Mutating a nanobody against a BrnT family toxin

The target was a bacterial BrnT family toxin: MRFEWDEAKNQRNLAKHKVRFETAVLVFDDAYSLTQRDETTDEEERWITLGSIAPSAVLFVVHTCFEHAGEEVLRIISARAATRPERRAYEEAKQGAKKRHRRHRRHERRGH

The starting nanobody, numbered sequentially along its chain, was: EVQLVESGGGLVQAGGSLRLSCVASGISSGSYLMAWYRQPPGNERDWVATIDAFGTYYADSVKGRFTVSRDNAKNTLYLQMNSLEPEDTATYYCWDILKDIWGQGTLVTVSS

This is the structural model for those sequences.
């Protein structure tokens, strides 16, 4: 899986949302992320991923997904901190997943 | 604006089944990130189940008995409730997580 973005969009996103796309891509290492199709477009397949990058840090990331040379490529379009309702939804779904289908973090990158 | 309307609640004997529906109306459609919550009499609202684009997630208290599903053509979220217990007595609400919109609720009463 590879990531790409428009660097001008990255700088605008940092100015507006205080989130760098380099940080945003960490949500895709979160086994408990939640994903939804972005309802605002039928012409381009856009997705919303709600995922954790650190304890108490949940992001809302808009992206596309396509295949190139047999590898999945995600293009980051925007990223922001999750709202309180979005964080609540993420945390509750994660609790359900842990008990039935837990993903062990033998290589956790955030150092907790 | 988007509105959510729950239906399918009622009185059922312990061990019985009910299917709840949550119909989305208004401009928005195609959202897959939705949840069911319930509020037992005199208590706080508790999480029941969440559905996203790729999976479903359940509270321990309902796992194996309740199933959340969605019919995108009808903009309808379902909650199939089997093996109902008196402790499942509550008002059940659907929630469109990203729009932060709740339905009015539907009452489920499970008698002994």
């Amino acid at each position: 899986m590879r990531f790409e973005w428009d660097e001008a969009k990255n700088q605008r996103n940092l100015a507006k949302h205080k989130v760098r796309f380099e940080t945003a891509v960490l949500v895709f290492d979160d086994a408990y992320s939640l994903t939804q199709r972005d309802e605002t477009t039928d012409e381009e397949e856009r997705w919303i991923t709600l995922g954790s990058i650190a304890p108490s840090a949940v992001l809302f990331v808009v992206h596309t997904c396509f295949e190139h040379a047999g590898e999945e490529v995600l293009r980051i379009i925007s990223a922001r901190a999750a709202t309180r309702p979005e964080r609540r939804a993420y945390e509750e779904a994660k609790q359900g997943a842990k008990k039935r289908h837990r993903r062990h973090r033998r290589h956790e990158r955030r150092g907790h | 604006e988007v509105q959510l309307v729950e239906s399918g609640g009622g009185l059922v004997q312990a061990g019985g089944s009910l299917r709840l529906s949550c119909v989305a109306s208004g401009i928005s459609s195609g959202s897959y990130l939705m949840a069911w919550y319930r509020q037992p009499p005199g208590n706080e609202r508790d999480w029941v189940a969440t559905i996203d684009a790729f999976g479903t997630y359940y509270a321990d208290s309902v796992k194996g008995r309740f199933t959340v599903s969605r019919d995108n053509a009808k903009n309808t979220l379902y909650l199939q409730m089997n093996s109902l217990e008196p402790e499942d007595t509550a008002t059940y609400y659907c929630w469109d997580i990203l729009k932060d919109i709740w339905g009015q609720g539907t009452l489920v009463t499970v008698s002994s």

All structures and binding changes here were computed, and none was observed experimentally.

1. S31L was predicted to be very damaging. In CDR1 of the starting design, Ser31 hydrogen-bonded to Gln36 on a target strand. Leucine has no hydroxyl to supply that bond, which may explain why the mutant had no reliable binding pose.

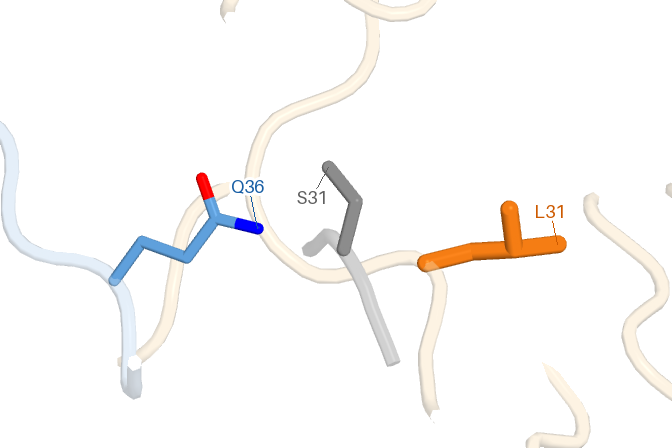
S31L near target Gln36, with the old side chain gray, the new one orange and the target blue. Only one of the repeated predictions is pictured each time, with dashes for its possible hydrogen bonds; the text goes by what most predictions agree on, which may be fewer bonds.

2. With S31A/L33I/F54L, predicted affinity fell sharply and the complex could not be placed with confidence. The binder again lost the Ser31 hydroxyl. Its Leu33 had rested against target Leu34 and Gln36, with a backbone hydrogen bond to the latter, and Phe54 in CDR2 had lain against target Thr35. Any of the mutations could have weakened the hold on this strand.

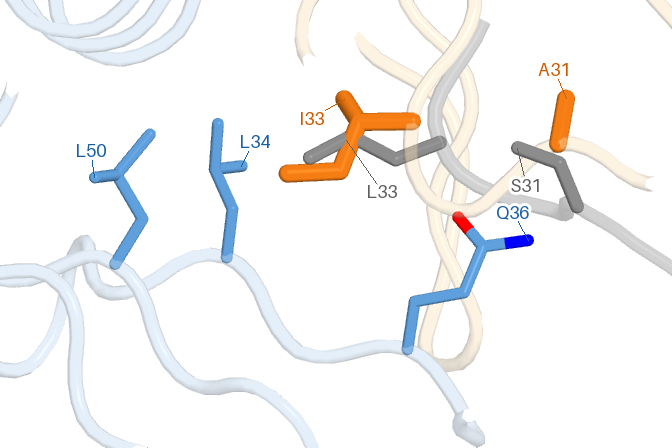
L33I and S31A near target Leu34, Gln36 and Leu50.

3. D52E/Y57V/L98V was computed to be highly unfavorable, with no dependable pose. In CDR2, Asp52 had hydrogen-bonded to the backbone of target Thr35, while Tyr57 bridged target Leu34 and the helical Ala93 and Ala97. Leu98 in CDR3 had nestled among target Gln36, Ile48, Phe60 and Glu86. Glutamate might overreach and the valines fall short, but these effects were not separated.

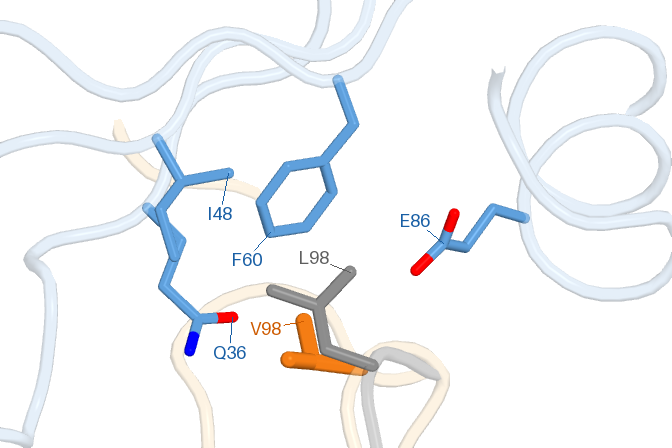
L98V overlaid on the incumbent's pose, with target Gln36, Ile48, Phe60 and Glu86.

4. Predicted affinity was far lower for L33I/Y57L/L98V, whose placement was also uncertain. All the new side chains were hydrophobic, so greasiness alone apparently could not replace the original shapes against target Leu34, Ile48 and the helix.

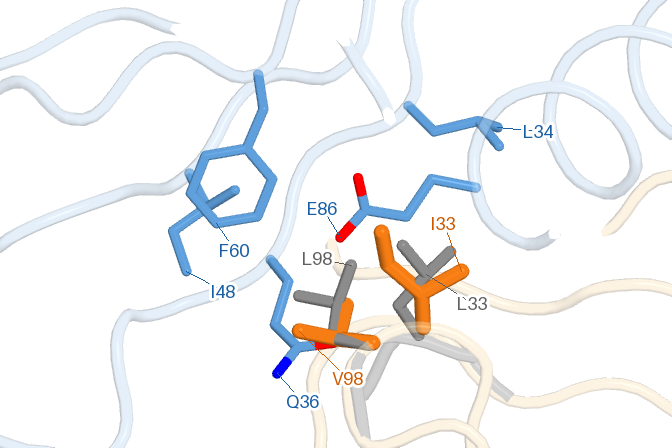
L98V and L33I overlaid on the incumbent's pose, with target Leu34, Gln36, Ile48, Phe60 and Glu86.

5. Y57L by itself greatly decreased predicted affinity and left no convincing pose. The broad tyrosine ring had spanned target Leu34, Ala93 and Ala97. Alanines leave room for a flat ring to lie close to a helix, and the shorter, branched leucine probably could not cover the same surface.

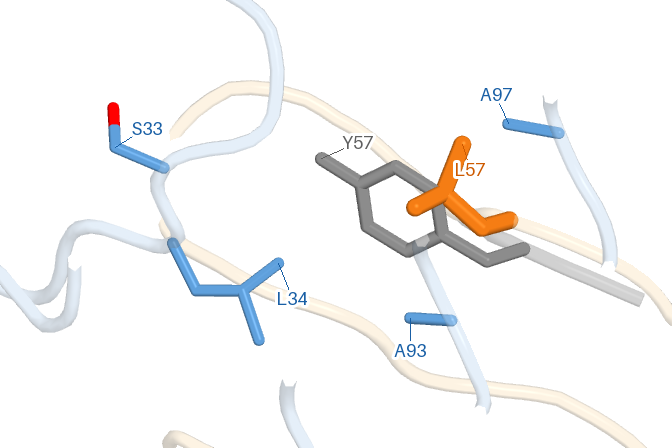
Y57L near target Ser33, Leu34, Ala93 and Ala97.

6. L33Q was predicted to be severely damaging, and no trustworthy complex emerged. Glutamine retained the backbone that had bonded to target Gln36 but put a polar amide where leucine had met target Leu34. The site therefore seemed to need a nonpolar side chain.

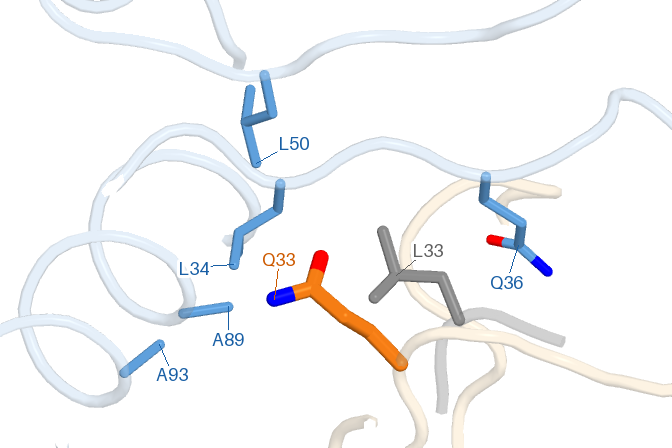
L33Q near target Leu34, Gln36, Leu50, Ala89 and Ala93.

7. For S31L/Y32R/F54K, predicted affinity rose greatly, and this mutant became the incumbent. Binder Tyr32 had leaned on target Arg37, whereas Arg32 formed a salt bridge with Asp38 in an acidic target loop. Lys54 kept phenylalanine's contact with target Thr35 and added hydrogen bonds to the side chain and backbone of target Ser33. Leu31 made no consistent contact, but target Gln36 found new hydrogen-bond partners in the binder's Ala53 backbone and framework Arg70. Since S31L alone had fared badly, the gain plausibly came from one or both basic residues, though neither was introduced alone.

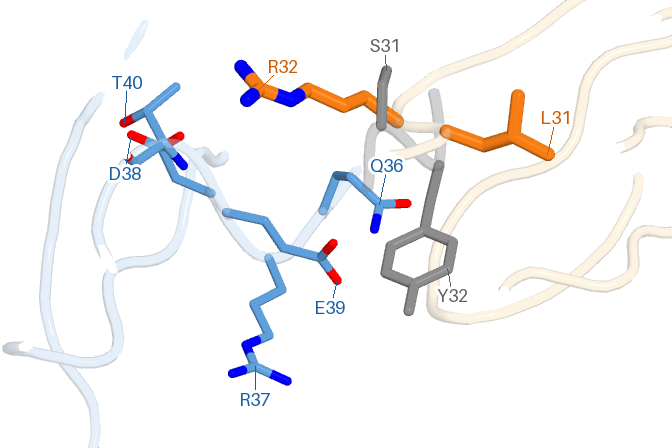
Y32R and S31L near target Gln36, Arg37, Asp38, Glu39 and Thr40.

8. Y57A, made on the new incumbent, was computed to be strongly unfavorable and gave no credible pose. A methyl group could hardly bridge target Leu34, Ala93 and Ala97. Even with the new polar contacts available, the binder appeared to depend on the ring.

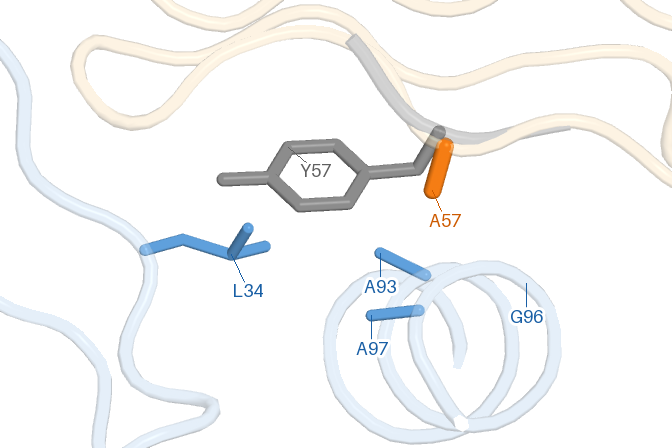
Y57A overlaid on the incumbent's pose, with target Leu34, Ala93, Gly96 and Ala97.

9. Predicted affinity decreased steeply with R32Y/T56D/D100Q, and the binding mode became uncertain. Restoring tyrosine removed the charge that paired with target Asp38. Binder Thr56 in CDR2 had made no lasting contact, and Asp100 in CDR3 had touched target Pro85. Loss of the salt bridge was a plausible cause, but the other mutations may have contributed.

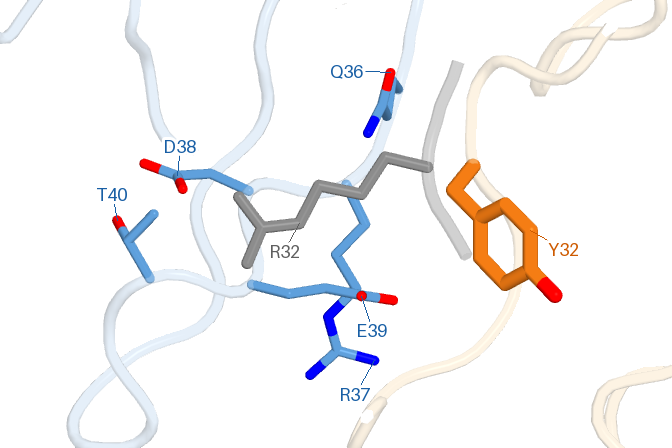
R32Y near target Gln36, Arg37, Asp38, Glu39 and Thr40.

10. L33R made predicted affinity much lower, with no well-defined pose. It replaced the leucine lying against target Leu34 with a long, charged side chain. As with glutamine, burying a polar group on this hydrophobic patch was probably costly.

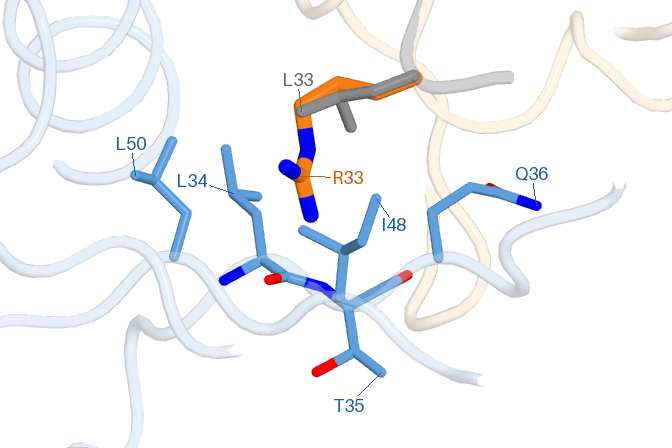
L33R overlaid on the incumbent's pose, with target Leu34, Thr35, Gln36, Ile48 and Leu50.

11. Y58N was predicted to be advantageous and was carried forward into the new incumbent. This CDR2 position only grazed target Gly96, whether it held tyrosine or the smaller asparagine. The contacts did not explain the gain.

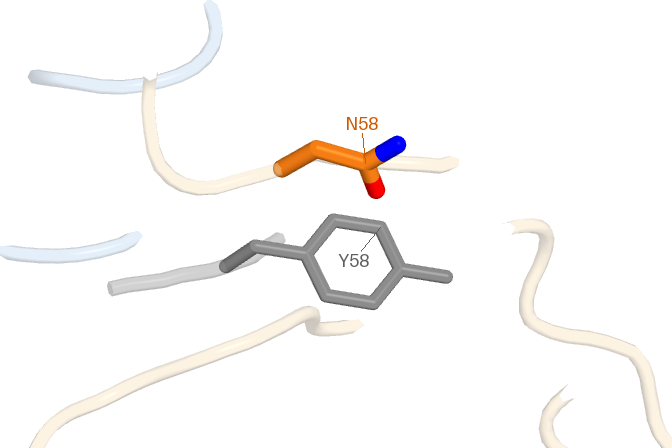
Y58N, with no target residue near enough to be drawn.

12. L33Y/D52F/Y57E was computed to be very unfavorable and could not be positioned reliably. In the incumbent, Leu33 fitted against target Leu34, Gln36, Ile48 and Leu50, where tyrosine may have been too bulky. Phe52 could not reproduce aspartate's hydrogen bond to the target's Thr35 backbone, and Glu57 put a charge where a ring had covered nonpolar residues. Each was a possible cause.

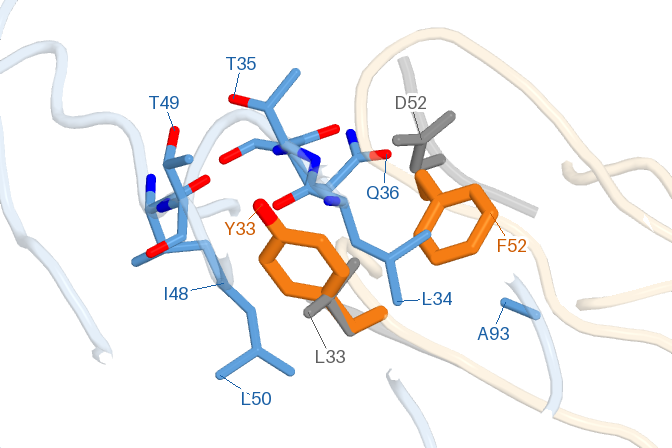
L33Y and D52F overlaid on the incumbent's pose, with target Leu34, Thr35, Gln36, Ile48 and Leu50.

13. With G30I, predicted affinity fell a long way. Gly30 in CDR1 had only brushed target Glu39 and Thr40, and isoleucine still brushed Glu39, but its neighbors suffered. Binder Leu31 lost a backbone hydrogen bond that it made to target Glu39 in the incumbent, and Arg32 lost its packing and salt bridge with target Asp38. Glycine probably allowed a loop shape that a β-branched residue could not adopt.

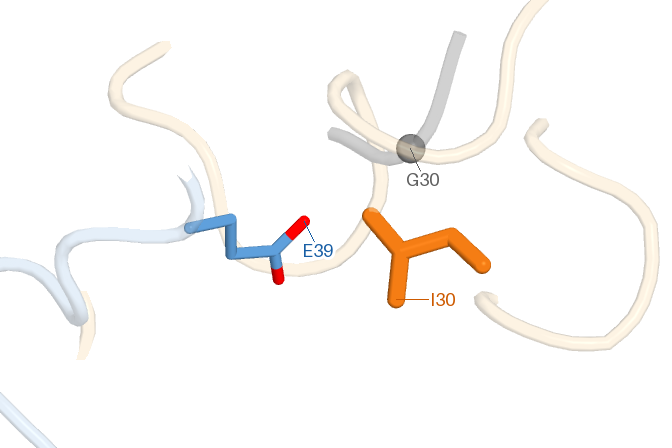
G30I near target Glu39, with the old binder overlaid on the new pose.

14. S28D was predicted to be tolerated, with essentially no change, and the incumbent was kept. Serine and aspartate alike made only glancing contact with target Thr40, suggesting that this edge of CDR1 contributed little.

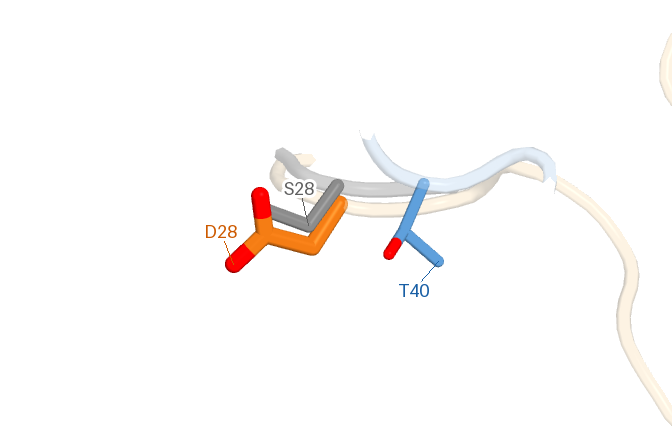
S28D near target Thr40.

15. Predicted affinity was far lower after K54R, although arginine preserved lysine's charge and its hydrogen bonds to target Ser33. The contacts changed in CDR1 instead. Leu31 lost its backbone bond to target Glu39, while Arg32 stopped packing against target Asp38 and Thr40 and settled against Glu39. The larger guanidinium group may have shifted the binder enough to disturb that loop.

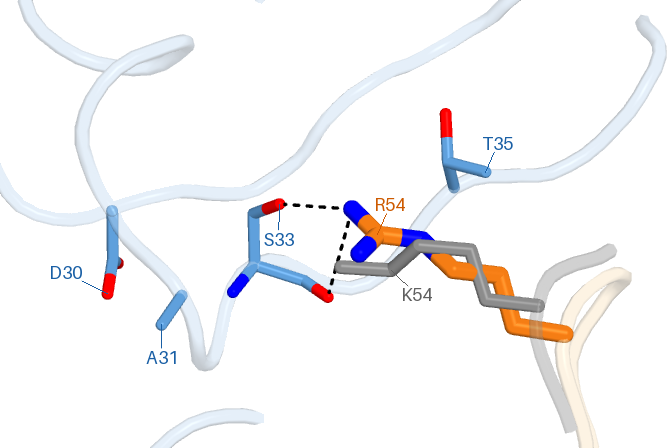
K54R near target Asp30, Ala31, Ser33 and Thr35.

16. G30N/L33F/D52Y was predicted to be heavily damaging and yielded no secure pose. It removed the flexible glycine, put a ring in Leu33's snug site, and replaced the aspartate bonded to target Thr35 with another ring. Crowding along the target strand was plausible, but no single mutation could be blamed.

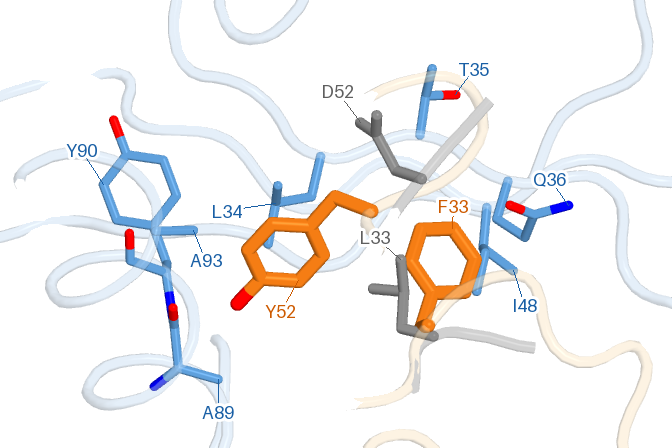
D52Y and L33F overlaid on the incumbent's pose, with target Leu34, Thr35, Gln36, Ile48, Ala89, Tyr90 and Ala93.

The best design overall was S31L/Y32R/F54K/Y58N, with a confidently modelled interface and far higher predicted affinity than the start: EVQLVESGGGLVQAGGSLRLSCVASGISSGLRLMAWYRQPPGNERDWVATIDAKGTYNADSVKGRFTVSRDNAKNTLYLQMNSLEPEDTATYYCWDILKDIWGQGTLVTVSS

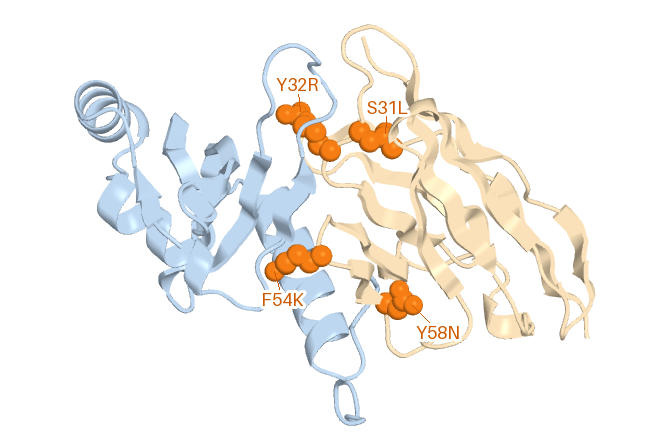
The final complex, with the target pale blue, the binder pale orange and side chains differing from the start shown as orange spheres.

The predictions favored a binder with a closely fitted hydrophobic center. That meant leucine at position 33, against target Leu34, Ile48 and Leu50, and tyrosine at 57, bridging target Leu34 to Ala93 and Ala97. Leu98 covered target Ile48 and Phe60, though it was never mutated alone. The binder's Tyr37, Trp47, Thr50, Trp95 and Ile97 lined the target helix and were not varied.

Around this center, the predictions favored precisely placed polar groups: Arg32 paired with target Asp38, Lys54 bonded to target Ser33, and Asp52 and the Ala53 backbone bonded to target Thr35. They also favored glycine at binder position 30 and asparagine over tyrosine at 58, while leucine at 31 succeeded only alongside Arg32 and Lys54. The changes they argued against most clearly were polar or charged side chains at 33, smaller aliphatic ones at 57, isoleucine at 30 and arginine at 54. Aromatic rings at 33 and 52 also fared badly, but were tried only in combination.